# An antibody against a DUF4357 domain

A valine in a loop of the target, a DUF4357 domain-containing protein from Bacilli, sits surrounded by heavy-chain side chains. The antibody Fv that supplies them also reaches a neighbouring strand. All structures and effects here are computed predictions, judged at the interface, rather than measurements.

Target: MGTLGHKVFENLTEVKTQIEKPETSYNEDKLLLYLKRKSRKSGITIEATCKQTNEGFVVLKGSHIETIDSESIPSGIKDIRKKSQVDVNGILQEDVLFRSPSYAAAFVVGGHANGLTEWKAENGKTLKEIEHIHESTE

Starting antibody: VH: EVQLVESGAEVVKPGASVKMSCKASGYTSAGSVMHWIKQTPGQGLEWIGAINFSRDMTSYTQKFKVKATLTSDKSSSTAYMQLSSLTSEDSAVYFCARTSRNHYGAVAYWGQGTSVTVSS VL: DIVMTQSPASLTVSLGQRATISCRASKSLSLLPFNFLHWYQQRPGQPPKLLIYLASNLQSGVPARFNGSGSGTDFTLNIHPVEEEDAATYYCQHSVSSVSTFGSGTKLEIK

The two are predicted to dock like this:
Amino acid sequence: MGTLGHKVFENLTEVKTQIEKPETSYNEDKLLLYLKRKSRKSGITIEATCKQTNEGFVVLKGSHIETIDSESIPSGIKDIRKKSQVDVNGILQEDVLFRSPSYAAAFVVGGHANGLTEWKAENGKTLKEIEHIHESTE
Amino acid sequence: EVQLVESGAEVVKPGASVKMSCKASGYTSAGSVMHWIKQTPGQGLEWIGAINFSRDMTSYTQKFKVKATLTSDKSSSTAYMQLSSLTSEDSAVYFCARTSRNHYGAVAYWGQGTSVTVSS
Amino acid sequence: DIVMTQSPASLTVSLGQRATISCRASKSLSLLPFNFLHWYQQRPGQPPKLLIYLASNLQSGVPARFNGSGSGTDFTLNIHPVEEEDAATYYCQHSVSSVSTFGSGTKLEIK
Repeated sequence: MGTLGHKVFENLTEVKTQIEKPETSYNEDKLLLYLKRKSRKSGITIEATCKQTNEGFVVLKGSHIETIDSESIPSGIKDIRKKSQVDVNGILQEDVLFRSPSYAAAFVVGGHANGLTEWKAENGKTLKEIEHIHESTE
Repeated sequence: EVQLVESGAEVVKPGASVKMSCKASGYTSAGSVMHWIKQTPGQGLEWIGAINFSRDMTSYTQKFKVKATLTSDKSSSTAYMQLSSLTSEDSAVYFCARTSRNHYGAVAYWGQGTSVTVSS
Repeated sequence: DIVMTQSPASLTVSLGQRATISCRASKSLSLLPFNFLHWYQQRPGQPPKLLIYLASNLQSGVPARFNGSGSGTDFTLNIHPVEEEDAATYYCQHSVSSVSTFGSGTKLEIK
């Protein structure tokens, strides 16, 4: 698993995420999350992989990035999608870091997305389910 | 039933340009990627480039960056390839080919080919 | 550009037996979760036909006797049992990057 070569996109207008506990990621580069979603607009099934790290959510190169932006896409995500290294086939060519799972999901699907439900571990648990287990052990 | 209809055979002189077309019929190919592939007898398949209608993106093999220009007309579902400064080495059959959903650059639908003959 | 090396260049197989065709890439074609390697069949006088996409996925309408496998830089197309209609030239193609490349081809003859 060598050095992770990705660009950091810091264009975050922080959505007010009320009363969240500090992130407690104890193990960097340990959680792979998968998104698989059928696009209603293109009919394409979008498949992407991200890695949860202490710095946020890294959408990995090789992920399929939806080509069609929704009309309601957040402008910050639209700009990042425009600047990203996505090839002619919609395949991401460089890793991209996001500070929220919802922004990572929105980047992939080209519209609003709830990252807590869209990103799932290999065993099928959503990110929301994983975070609730961690929170409940406090 | 998806069909890609390519323009007819071309016989042209060295130094000229040719512009061929590839039109999708049977269903919409919105958001599709069109590839162009050259085949000469005994040479196999040679990838030229691709155009993504939805992203206004093109990609070319280095060999073809000057030789070929890919354009499209999304309203008519037609892709075009122009070959410039033709030589006898450009005599070949040229295929257009379209990706399908979830195939990530694999080309599922092929035209019948446009034959280009460059003769003096 | 990624160099795609196919072997053998040609091969003759008896009806009902197994044909094995290899494709090797100069760089890895694997980016999670996919292997960006595809296989095509071209019969004389016809355009190519997609057989296998993403290394191992059978294209709709392709018989199950075609099987793709491999990862990284090494990929294999197996045809078993070989039938008369399988006489054709077979090509691998990668799409791991914005510039794609085809292999040089493998001609399969049926004895």

Numbering is sequential along each chain. Antibody residues are marked heavy or light; all others belong to the target, whose central valine is V88. Each design is compared with the template, the best design so far.

## Around the valine loop and the strand

Introduced together, light S97R and S98E are a large setback for predicted binding. These CDR-L3 serines only graze the target around D87, and the variant cannot be placed with confidence. Long, charged side chains may fit poorly here, with glutamate perhaps repelled by D87.

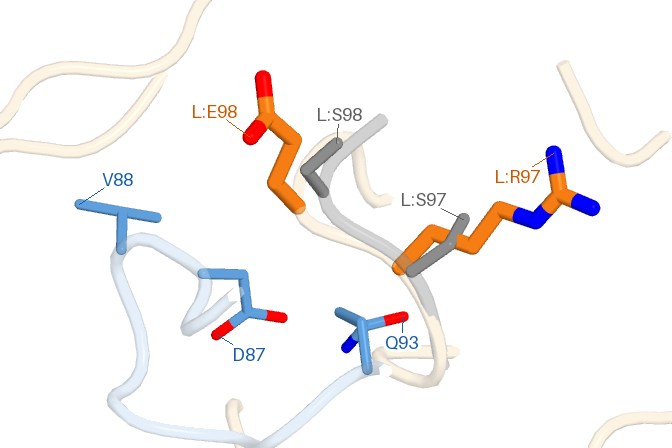
Light S97R and S98E near target D87, V88 and Q93, with old side chains gray, new ones orange and target residues blue. Here and below, any dashes link polar atoms that lie close in one sampled model; the text follows the consensus of the predictions, so the two can differ.

The variant with heavy I51R, heavy R101Q and light S98L is predicted to bind about as tightly as the template. In CDR-H3, heavy Q101 keeps arginine's contact with I44, shedding both a backbone hydrogen bond to G43 and a like-charge encounter with K38. Light L98 rests on D87, heavy R51 finds no steady partner, and heavy A50 leaves V88. Gains and losses may cancel.

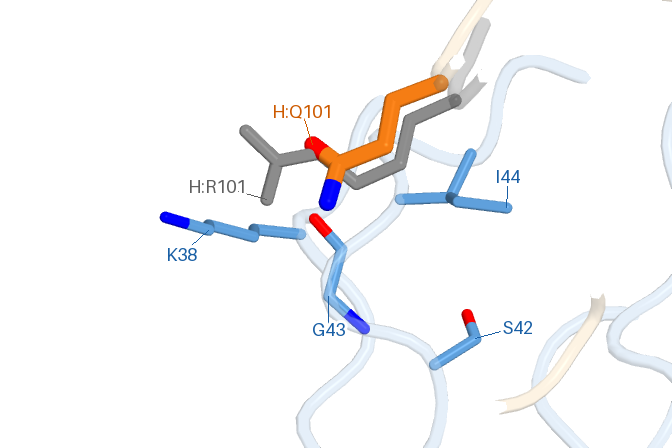
Heavy R101Q with target K38, S42, G43 and I44.

Think of heavy R55K with R101S as neutral for predicted binding. In CDR-H2, lysine keeps T67 but lets go of V86. Heavy S101 still meets I44 and bonds backbone to backbone with T45, while heavy N102 loses its own bond there. Position 101 seems not to need arginine.

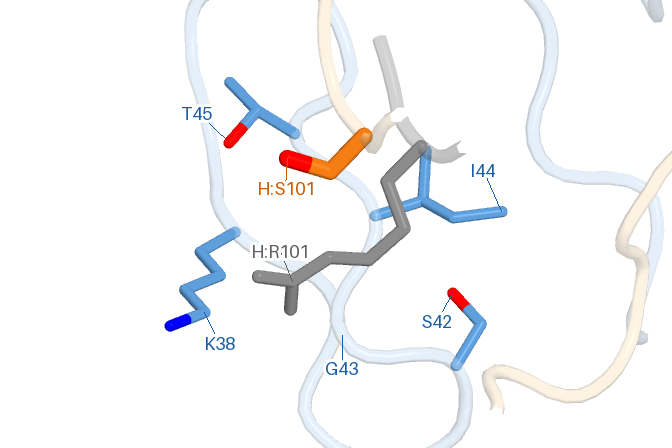
Heavy R101S with target K38 and S42 through T45.

Heavy A50L and S54K, both in CDR-H2, together set modelled binding far back. Heavy A50 lies against V88 and heavy S54 brushes T67; with the larger residues, no reliable arrangement emerges. Leucine may crowd the valine, though lysine could also be responsible.

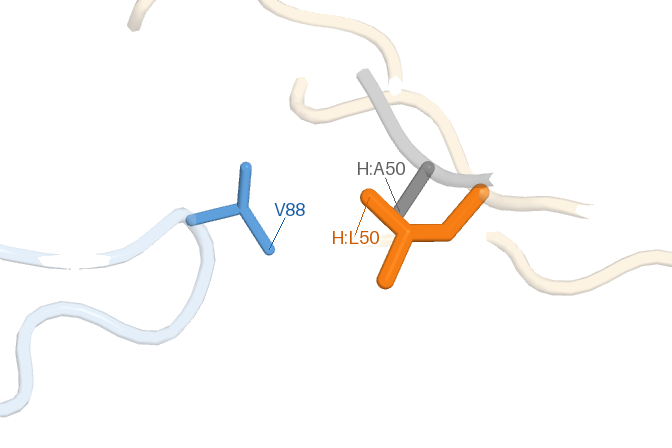
Heavy A50L beside target V88.

The design with heavy N102S and light F36M may well bind far less tightly than the template, according to the prediction. Heavy N102 touches T45 and hydrogen-bonds to its backbone, while light F36, in CDR-L1, covers I91. Shortening one and removing the other's ring leaves the complex's geometry uncertain.

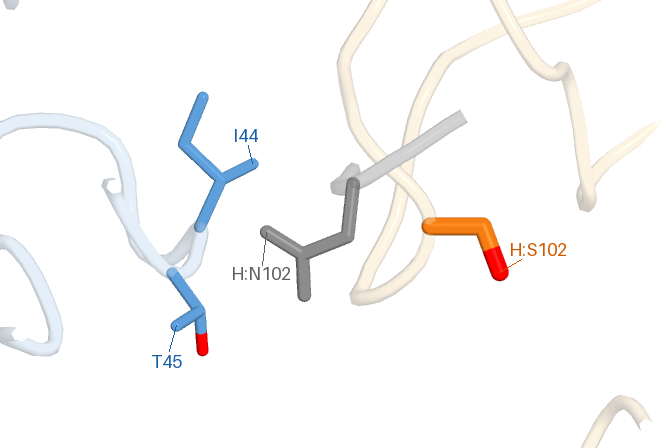
Heavy N102S beside target I44 and T45.

## The CDR1 loops and their neighbours

Think of heavy T28N as a neutral swap for computed binding. This CDR-H1 threonine has no steady partner, and asparagine merely skims K41, suggesting a peripheral position.

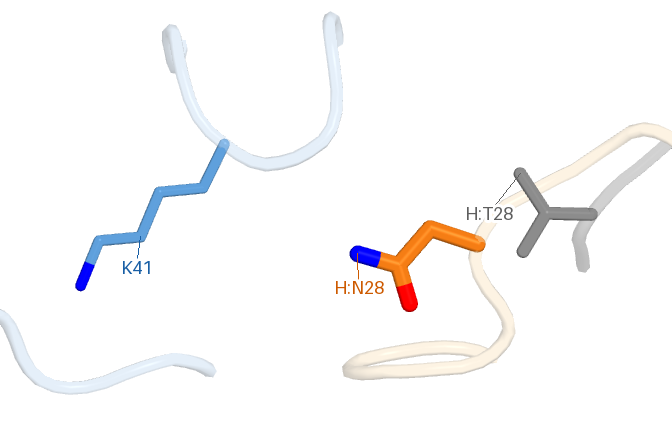
Heavy T28N near target K41.

Introduced into this binder, light F36L is a large setback for predicted binding. With leucine replacing the ring on I91, the antibody has no dependable placement. Since nothing else changes, hydrophobicity alone appears insufficient; the broad, flat shape of phenylalanine probably matters.

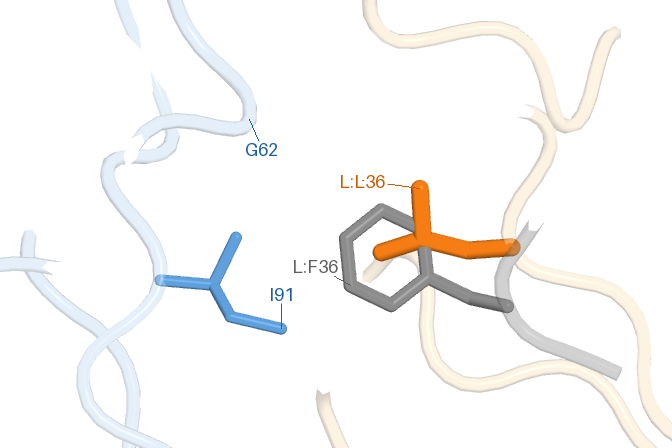
Light F36L beside target G62 and I91.

The variant with heavy H35N and T99D is expected to bind more tightly than the template. The old residues, in CDR-H1 and CDR-H3, lightly touch N89, and the new ones make no steady target contact. Elsewhere, heavy R55 gains hydrogen bonds to T67 and the I65 backbone and escapes the like charge of R81, while heavy Y104 bonds to H64. The effect looks indirect, perhaps a repositioning of the loops. Both swaps enter the template.

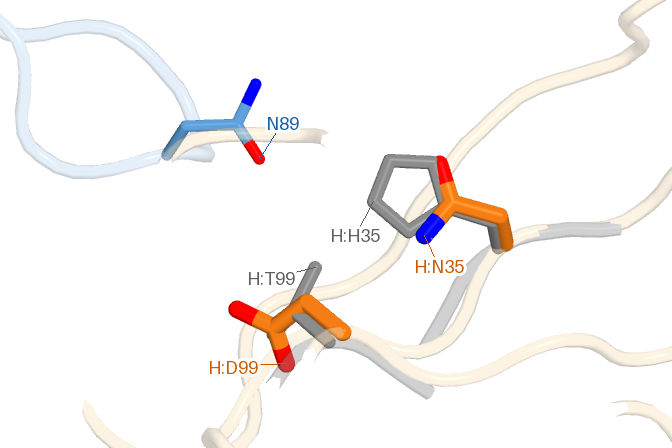
Heavy H35N and T99D near target N89.

## CDR-H3 and the light chain beside it

Think of heavy G105R with light V96I as a downgrade to predicted binding. Where glycine grazes N89, arginine presses on I91; light position 96 stays marginal. Some packing is gained elsewhere, but heavy V33 leaves V88, heavy N102 stops packing on T45, and heavy Y104 loses its H64 bond. The added bulk may shift the antibody off its central contacts.

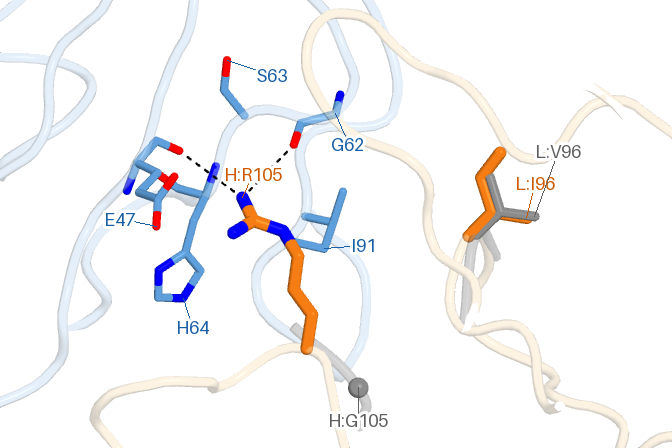
Heavy G105R and light V96I, with the old binder laid onto the new pose, and target E47, G62, S63, H64 and I91.

Introduced on its own, heavy R101Y is neutral for modelled binding. Tyrosine lies on I44 just as arginine does in this template, so the contact seems indifferent to charge.

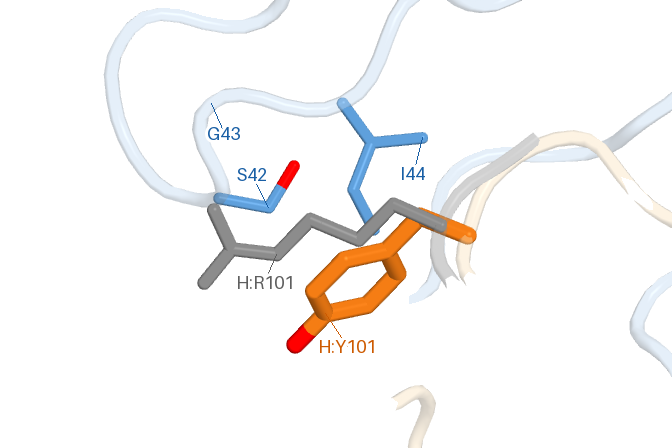
Heavy R101Y with target S42, G43 and I44.

The light F36I and S97R variant is predicted to bind far less tightly than the template. Isoleucine scarcely reaches I91, and arginine remains as marginal to D87 and Q93 as serine. Heavy R55 loses its bonds to I65 and T67, and heavy Y104 its bond to T45. The missing ring is a plausible cause, although arginine may contribute.

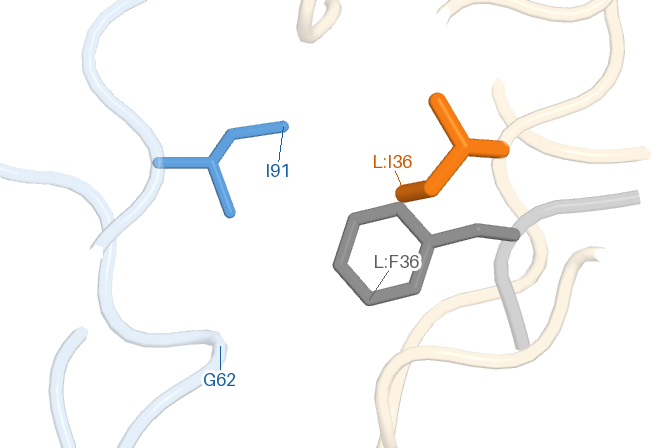
Light F36I beside target G62 and I91.

Think of heavy M57Q, R101L and Y104R together as an upgrade to predicted binding. In CDR-H2, glutamine keeps methionine's contact with V88 and trades packing on D87 for a hydrogen bond to the V86 backbone. Heavy L101 stays on I44. Heavy R104 gives up I91 but preserves tyrosine's bonds to the T45 backbone and H64, and its positive charge adds a salt bridge to E47. The new polar pairings plausibly outweigh heavy R55's lost bonds to I65 and T67, though no swap can be credited alone. All three join the template.

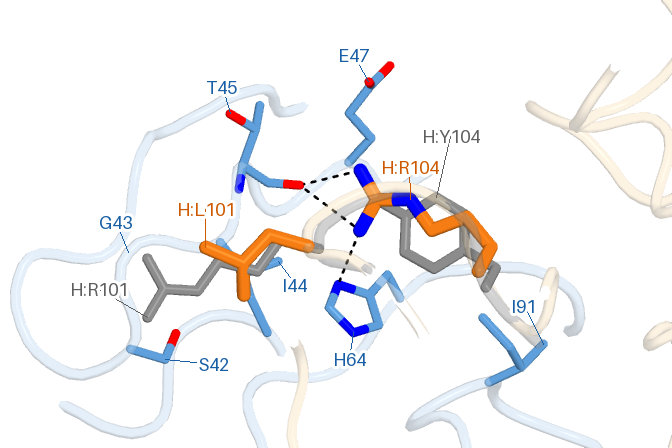
Heavy Y104R and R101L with target S42 through T45, E47, H64 and I91.

## The light-chain loops and the rim

Introduced together, light F36Y and S97N are a setback for computed binding. Tyrosine keeps a ring on I91 and hydrogen-bonds to the G62 backbone, while asparagine stays peripheral. Heavy R104, however, exchanges its E47 salt bridge and its T45 and H64 bonds for contacts with I91 and the backbones of E47 and G62. The added hydroxyl may divert the arginine from better partners.

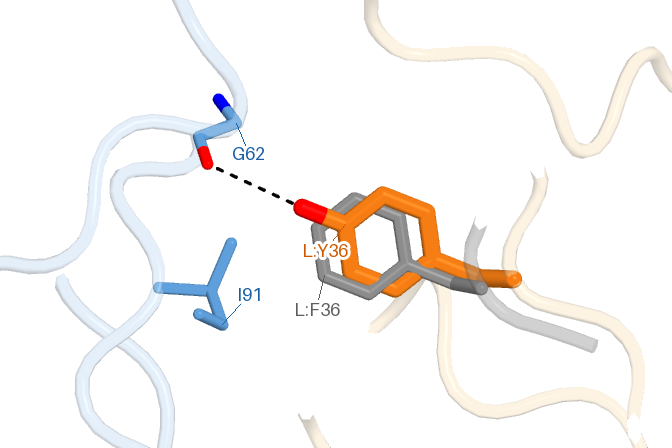
Light F36Y beside target G62 and I91.

The variant with heavy S59D and light L32V may well bind as tightly as the template, by this prediction. Aspartate turns a faint contact with V88 into packing and a hydrogen bond to its backbone. In CDR-L1, the shorter valine stops packing on target L32 and T49 and bonds to T49 through its own backbone. The changes may offset each other.

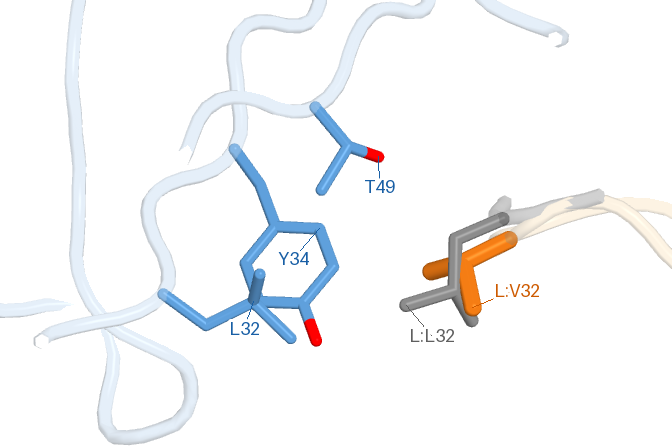
Light L32V with target L32, Y34 and T49.

Think of light V96A as an upgrade to predicted binding. Valine's backbone hydrogen-bonds to Q93, whereas alanine hardly meets it, so the contacts do not explain the gain. The swap is kept.

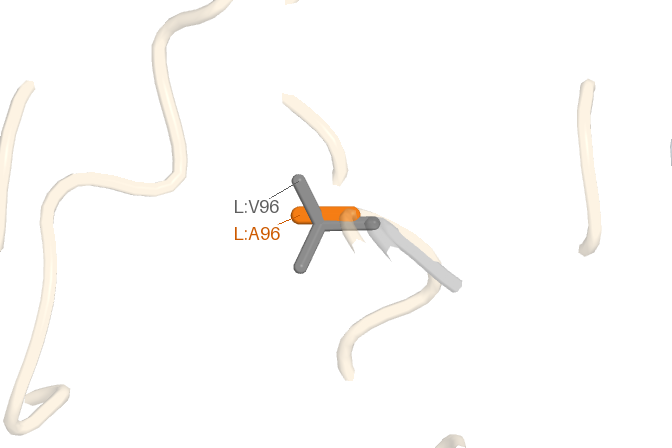
Light V96A, with no target residue close enough to be drawn.

## The whole interface

The best design carries heavy H35N, M57Q, T99D, R101L and Y104R with light V96A. Its interface is modelled with confidence, and it is predicted to bind far better than the starting antibody.

Final antibody: VH: EVQLVESGAEVVKPGASVKMSCKASGYTSAGSVMNWIKQTPGQGLEWIGAINFSRDQTSYTQKFKVKATLTSDKSSSTAYMQLSSLTSEDSAVYFCARDSLNHRGAVAYWGQGTSVTVSS VL: DIVMTQSPASLTVSLGQRATISCRASKSLSLLPFNFLHWYQQRPGQPPKLLIYLASNLQSGVPARFNGSGSGTDFTLNIHPVEEEDAATYYCQHSASSVSTFGSGTKLEIK

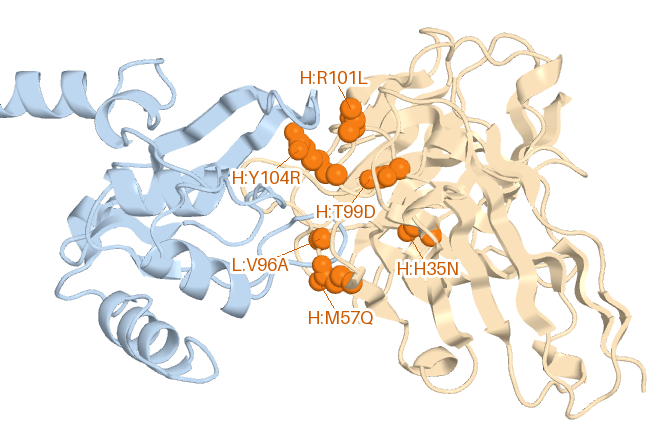
The final complex, with the target pale blue, the antibody pale orange and side chains that differ from the start as orange spheres.

Around target V88, the predictions favor close packing from heavy V33, N52 and Q57, with the two amides bonding to the loop's backbone and heavy R55 resting on T67 and V86. Behind these contacts, they favor heavy N35 and D99 as a pair.

Along the strand, they favor heavy N102 and R104 bonding to the T45 backbone, with the arginine also pairing with E47. Heavy 101 accepts varied side chains against I44. Light L31 through F34 cover K61, G62 and E47 through T49, while I91 is best served by phenylalanine at light 36. At light 96, small alanine is preferred to valine.

The clearest thing to avoid is losing the ring at light 36. Tyrosine there, serine at heavy 102, bulk at heavy 50, 54 or 105, and charge at light 97 or 98 also warrant caution, although each is seen only alongside another swap.